# Mutating a nanobody against an LprI-like protein

The target is the lysozyme inhibitor LprI-like N-terminal domain-containing protein from Chromobacterium alticapitis.

Target sequence: MRWPGMGKLGWIGMAGGWLMAASSVLAGPEQPEYQCGQQYRTTQDISDCLGKVVDNLELELTRYLEAAQRRIDRENDKKPDLQGEQAAWRQCVSAHCGDAYDYWRDGSIPYIEAPLCSIRLARERTHHIWEAFLTYPDSTPPLLPEPQL

Starting nanobody, numbered sequentially along the chain: DVQLVESGGGSVQAGGSLRLSCAASGKTHRIFAMGWFRQAPGKEREGVAAGNRGGGSNYYADSVKGRFTVSLDNAENTVYLQMNSLKPEDTALYYCAAQMVYTSRLLAPELYDYWGQGTQVTVSS

All structures and outcomes here are computed predictions, with no experimental test behind them.

1. What does F32->M do in the binder's CDR1? The starting nanobody has no reliable pose, so F32 has no contacts to describe. Predicted affinity increases greatly, and the mutant becomes the working design. M32 only grazes target C97, G98 and A114, too little to explain the gain; a flexible, slimmer side chain may help the loops settle.

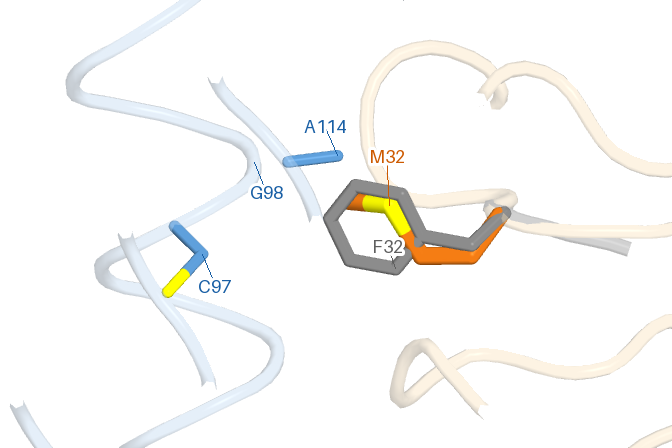
F32->M, with the old side chain gray, the new one orange and target C97, G98 and A114 blue. Here and below, any dashes link polar atoms that lie close in one sampled model; the text goes by what most predictions agree on, which may be fewer bonds.

2. How does S104->H fare in CDR3? The serine rests on target G51 and hydrogen-bonds to that residue's backbone and to target D55. The result is a large decrease in predicted affinity, so the serine stays. No reliable pose remains, probably because a ring cannot fit so close to the target helix.

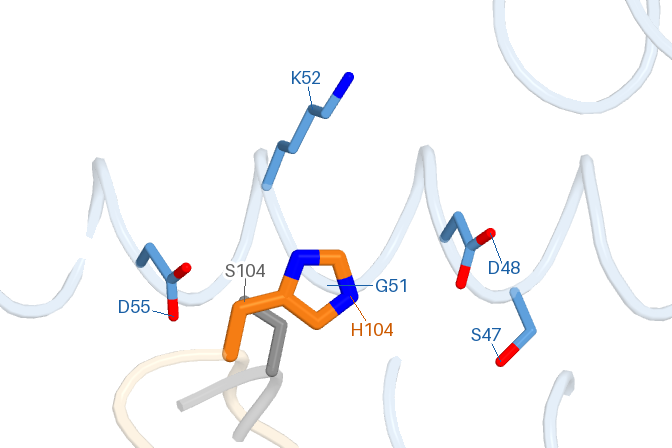
S104->H near target G51, K52 and D55.

3. What follows from G55->D in CDR2, where the glycine brushes target T43, Q44, S47 and Y111? Predicted affinity decreases, and the mutation is set aside. The aspartate meets target Q44 but lies near the like charge of target D48, while binder G54 and S57 lose hydrogen bonds to target S47 and D48. Repulsion may unsettle the loop in this setting.

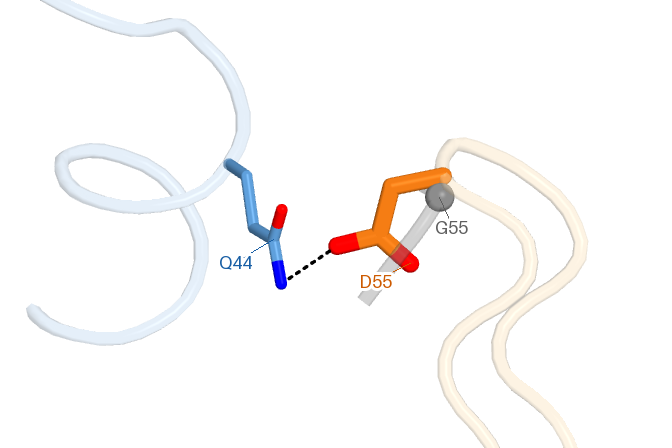
G55->D beside target Q44, with the old binder laid onto the new pose.

4. What happens with R53->I + G55->L + M100->S + V101->I? In CDR2, R53 skims target Y101 and Y111, and G55 skims the patch around target S47. In CDR3, the M100 backbone hydrogen-bonds to target S94, and V101 sits against target R90, V93 and S94. Predicted affinity decreases sharply, and none is kept. The model finds no dependable pose, and no single mutation can be blamed.

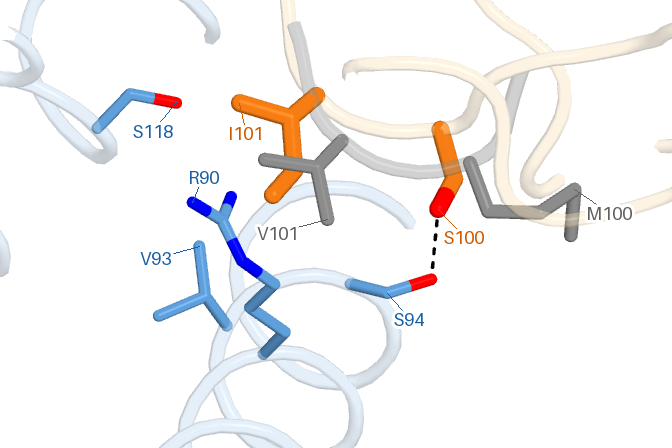
V101->I + M100->S near target R90, V93 and S94.

5. What is the effect of L111->K, at a CDR3 leucine that hardly reaches target R90? It decreases predicted affinity and is not adopted. The lysine forms a salt bridge with target E58, but binder R105 loses its bridges to target D55 and E58, and binder G54 its bond to target S47. The two positive side chains may be competing for one acidic patch.

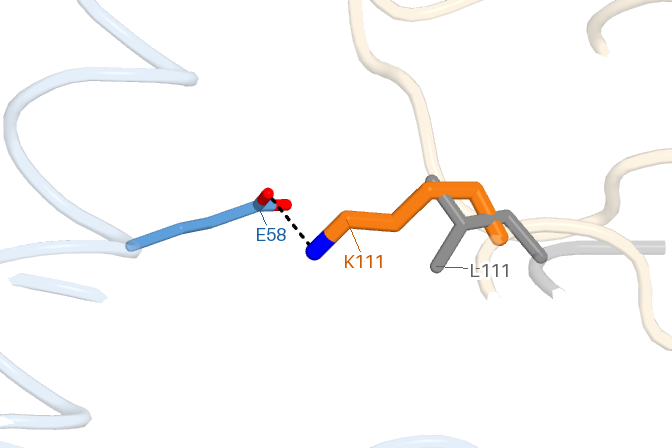
L111->K beside target E58.

6. How does the binder respond to M100->L, where the methionine's backbone hydrogen-bonds to target S94? Predicted affinity decreases, leaving the working design unchanged. Leucine keeps the bond and leans on target S94, but binder V101 loses its contact there and binder S104 its bond to target G51. The branched side chain may nudge CDR3 out of place.

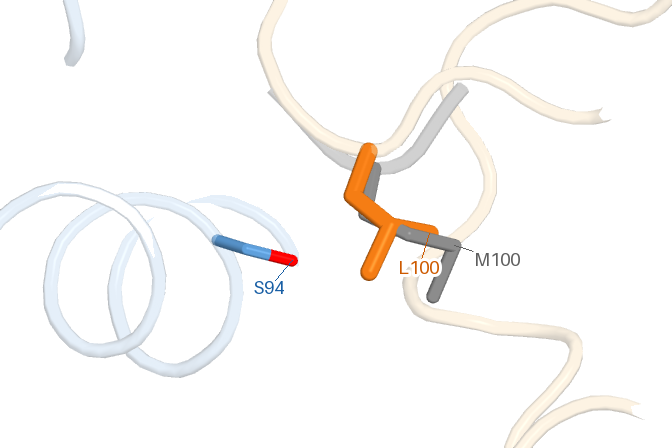
M100->L beside target S94.

7. What comes of R53->F + G54->H + G56->V + T103->I? The binder's G54 backbone hydrogen-bonds to target S47. The others make faint contacts: R53 with target Y101 and Y111, G56 with target Q44, S47 and D48, and T103 with target V54, D55 and E58. A large decrease in predicted affinity rules out the set. The pose shifts: binder H54 and V56 meet target Y111 and Q44, but binder H29 loses target D99 and D102, and binder R30 loses target A95. Disturbing CDR1 may outweigh the new contacts.

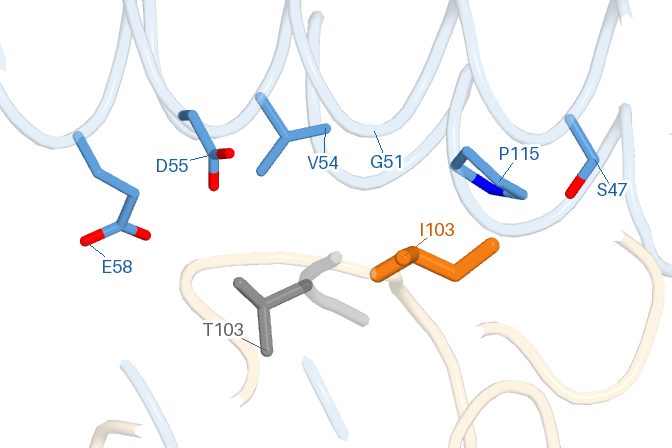
T103->I near target V54, D55 and E58.

8. Where does R105->Y lead? This CDR3 arginine lies against target D55 and forms salt bridges with it and target E58. Predicted affinity decreases steeply, so the arginine is retained. The mutant has no trustworthy pose, plausibly because a neutral ring cannot replace a positive charge facing two carboxylates.

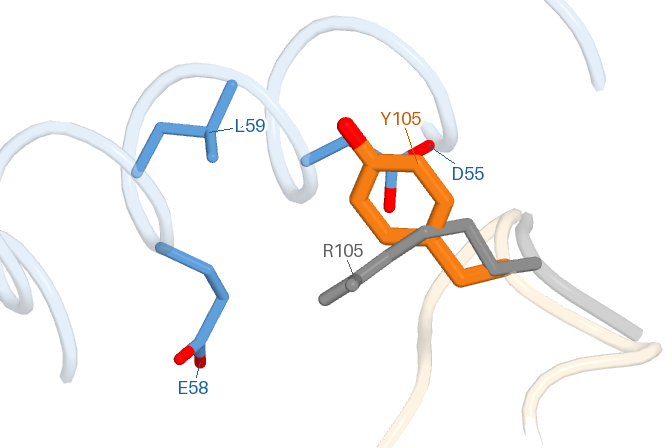
R105->Y near target D55, E58 and L59.

9. What does G54->V + G55->D + T103->S + L111->K bring? The binder's G54 backbone bonds to target S47, and G55 brushes the same area. Binder T103 grazes target V54, D55 and E58, and binder L111 grazes target R90. Predicted affinity increases greatly, and all four enter the working design.

The new valine nestles against target Y101, Y111 and A114, and the aspartate rests on target S47. The serine hydrogen-bonds to target D55, and the lysine bridges target D55 and E58, though binder S57 and M100 lose hydrogen bonds. Hydrophobic packing and charge pairing probably both contribute. G55->D and L111->K each decrease predicted affinity alone, so context matters, and no one mutation earns the credit.

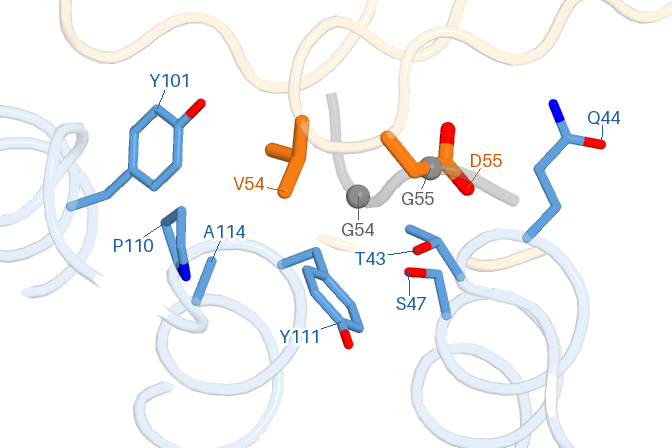
G54->V + G55->D near target S47, Y101, Y111 and A114.

10. What does R30->G change in CDR1? The arginine lies along target A95 and G98 and makes a salt bridge with target D99. Predicted affinity decreases, and R30 stays. Glycine just brushes target G98, so the lost packing and charge pair are the likely cost.

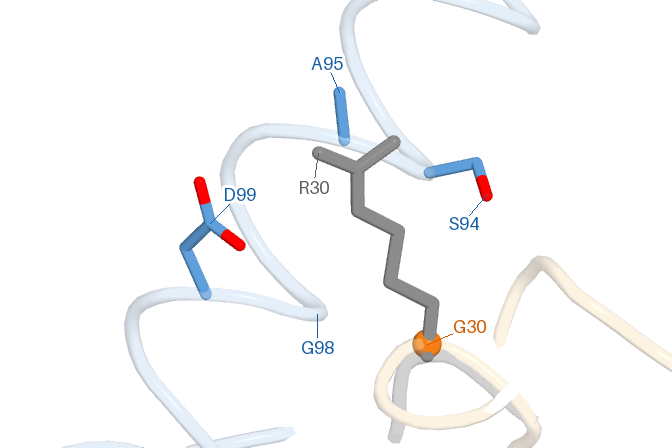
R30->G near target A95, G98 and D99.

11. How does D55->Q turn out, given that this binder aspartate rests on target S47? There is a decrease in predicted affinity, and the aspartate remains. Glutamine touches target T43 and S47 and hydrogen-bonds to the latter, while binder Y59 gains a bond to target D48. These added contacts do not explain the decrease.

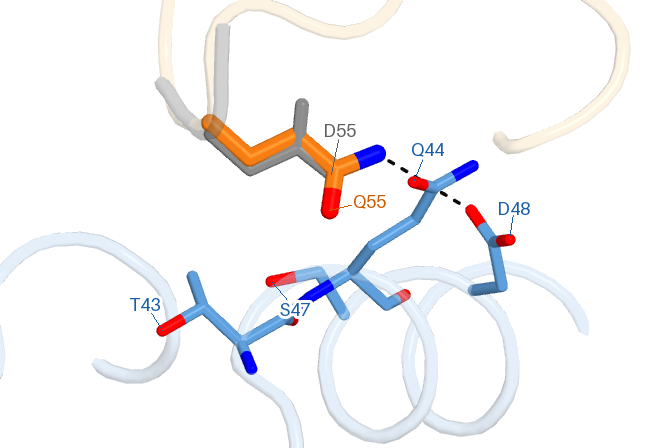
Binder D55->Q near target T43, S47 and D48.

12. What about S104->A? The serine now sits against target G51 and K52 and hydrogen-bonds to target D55 through both backbone and side chain. Predicted affinity increases, and the alanine joins the working design. It keeps the packing and the backbone bond, giving up only the hydroxyl's bond. Together with the histidine result, this suggests that a small, snug side chain matters more here than a polar one.

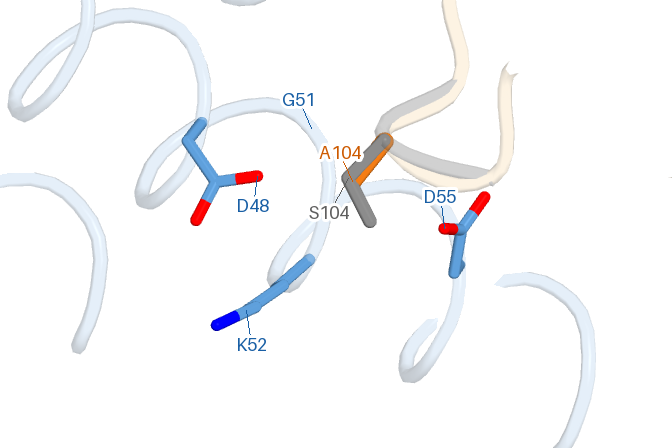
S104->A near target G51, K52 and D55.

13. What results from R30->Y + S57->G + Y59->W + M100->F? Binder R30 contacts target A95, G98 and D99, and binder S57 rests on target Q44. Binder Y59 and M100 only skim target Q44 and S94, respectively. Predicted affinity decreases markedly, and the set is dropped. No reliable pose survives; losing the arginine may contribute, as in step 10, but the added bulk could too.

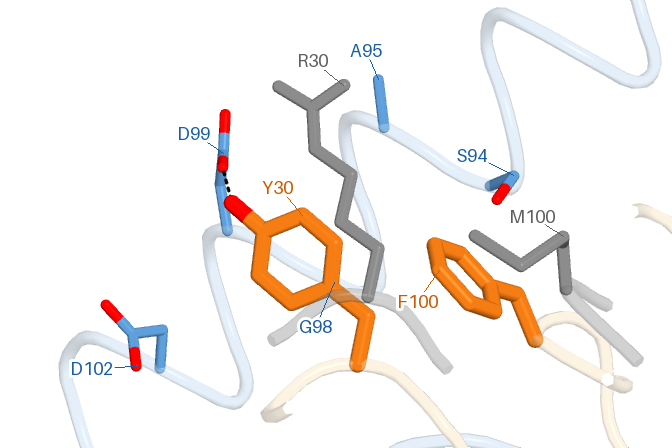
R30->Y + M100->F near target S94, A95, G98 and D99.

14. How does H29->N + R30->G + D55->N + V101->K play out? In CDR1, H29 hydrogen-bonds to target D99 and lies against it and target D102, while R30 also pairs with target D99. Binder D55 rests on target S47, and binder V101 on target R90, V93 and S94. The decrease in predicted affinity is large, and nothing carries forward. The lysine reaches target W89 and V93 and bridges to target E58, but the other three make only glancing contacts. A loosened CDR1 is a likely part of the cost.

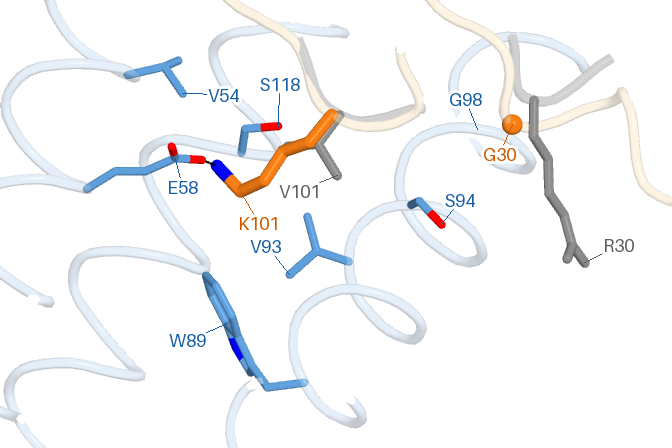
V101->K + R30->G near target E58, W89, V93 and G98.

15. What does V101->M do alone, at the binder valine seated against target R90, V93 and S94? Predicted affinity decreases, so valine is kept. Methionine extends to target E58 and W89 and still touches target R90 and V93, but leaves target S94. The compact valine seems to fit better than a longer chain with more neighbors.

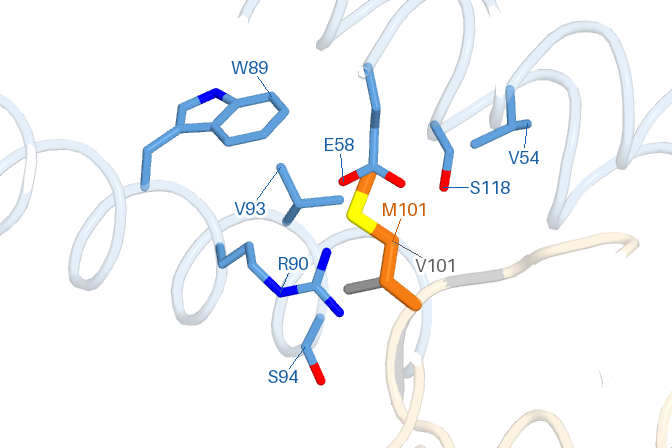
V101->M near target E58, W89, R90, V93 and S94.

16. How does M100->L fare now that the methionine only grazes target S94? Again predicted affinity decreases, and methionine stays. Leucine presses on target S94, and binder Y102 gains a bond to the target S47 backbone. Target A114 gains contact with binder M32 but loses binder V54. As in step 6, leucine appears to disturb packing elsewhere.

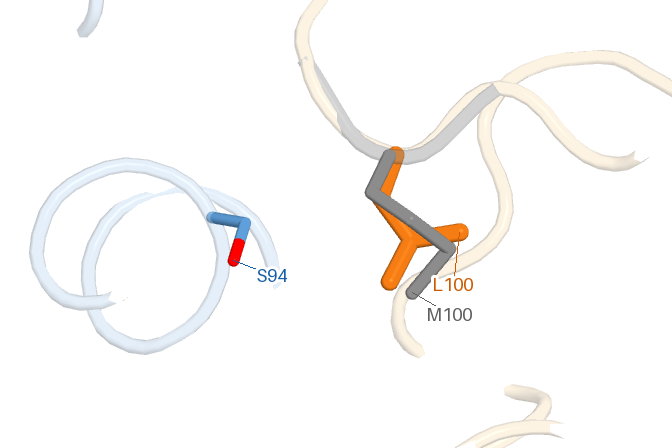
M100->L beside target S94.

17. What happens with H29->I + Y102->S + A104->S + D113->L? Binder H29 engages target D99 and D102, and binder Y102 lies against target G51 and P115. Binder A104 contacts target G51, K52 and D55, and binder D113 forms a salt bridge with target R90. Predicted affinity decreases strongly, and the working design stands. No credible pose is found, perhaps because several anchors go at once.

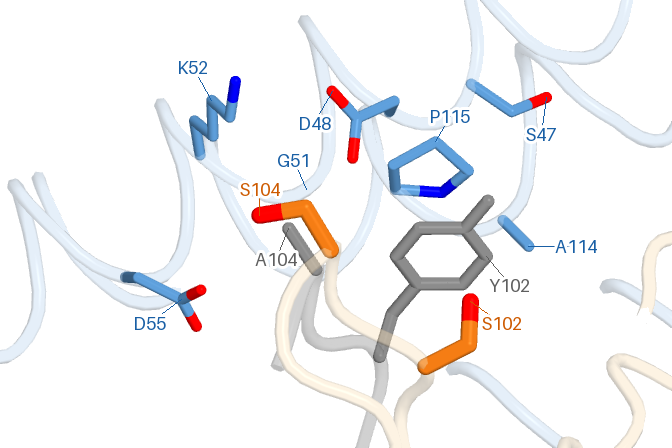
Y102->S + A104->S near target G51, K52, D55 and P115, with the variant laid onto the earlier design's pose.

The best design comes from step 12 and carries F32->M + G54->V + G55->D + T103->S + S104->A + L111->K. Its interface is confidently modelled, and its predicted affinity is far above that of the starting nanobody.

Final sequence: DVQLVESGGGSVQAGGSLRLSCAASGKTHRIMAMGWFRQAPGKEREGVAAGNRVDGSNYYADSVKGRFTVSLDNAENTVYLQMNSLKPEDTALYYCAAQMVYSARLLAPEKYDYWGQGTQVTVSS

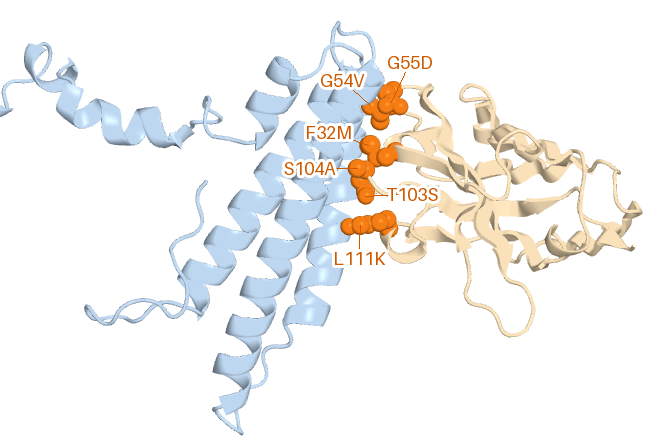
The whole final complex, with the target pale blue, the binder pale orange and side chains that differ from the start as orange spheres.

Against this largely helical site, the predictions favor positive binder side chains facing acidic patches: R30 at target D99, with H29 alongside, and R105 and K111 at target D55 and E58. Binder D113 supplies the opposite charge for target R90, though it is never tested alone.

They also favor modestly sized nonpolar residues in the binder: methionine at 32 and 100, valine at 101 against target R90, V93 and S94, and alanine at 104 against target G51 and K52. Binder Y102 covers target G51 and P115. Binder V54, against target Y101, Y111 and A114, is supported as part of a set with binder D55, S103 and K111.

The predictions argue against bulk at binder position 104, a longer chain at 101, leucine at 100, glutamine in place of the aspartate at 55, and removing the arginines at 30 or 105. A new contact often fails to raise predicted affinity, especially when an existing one is lost in exchange.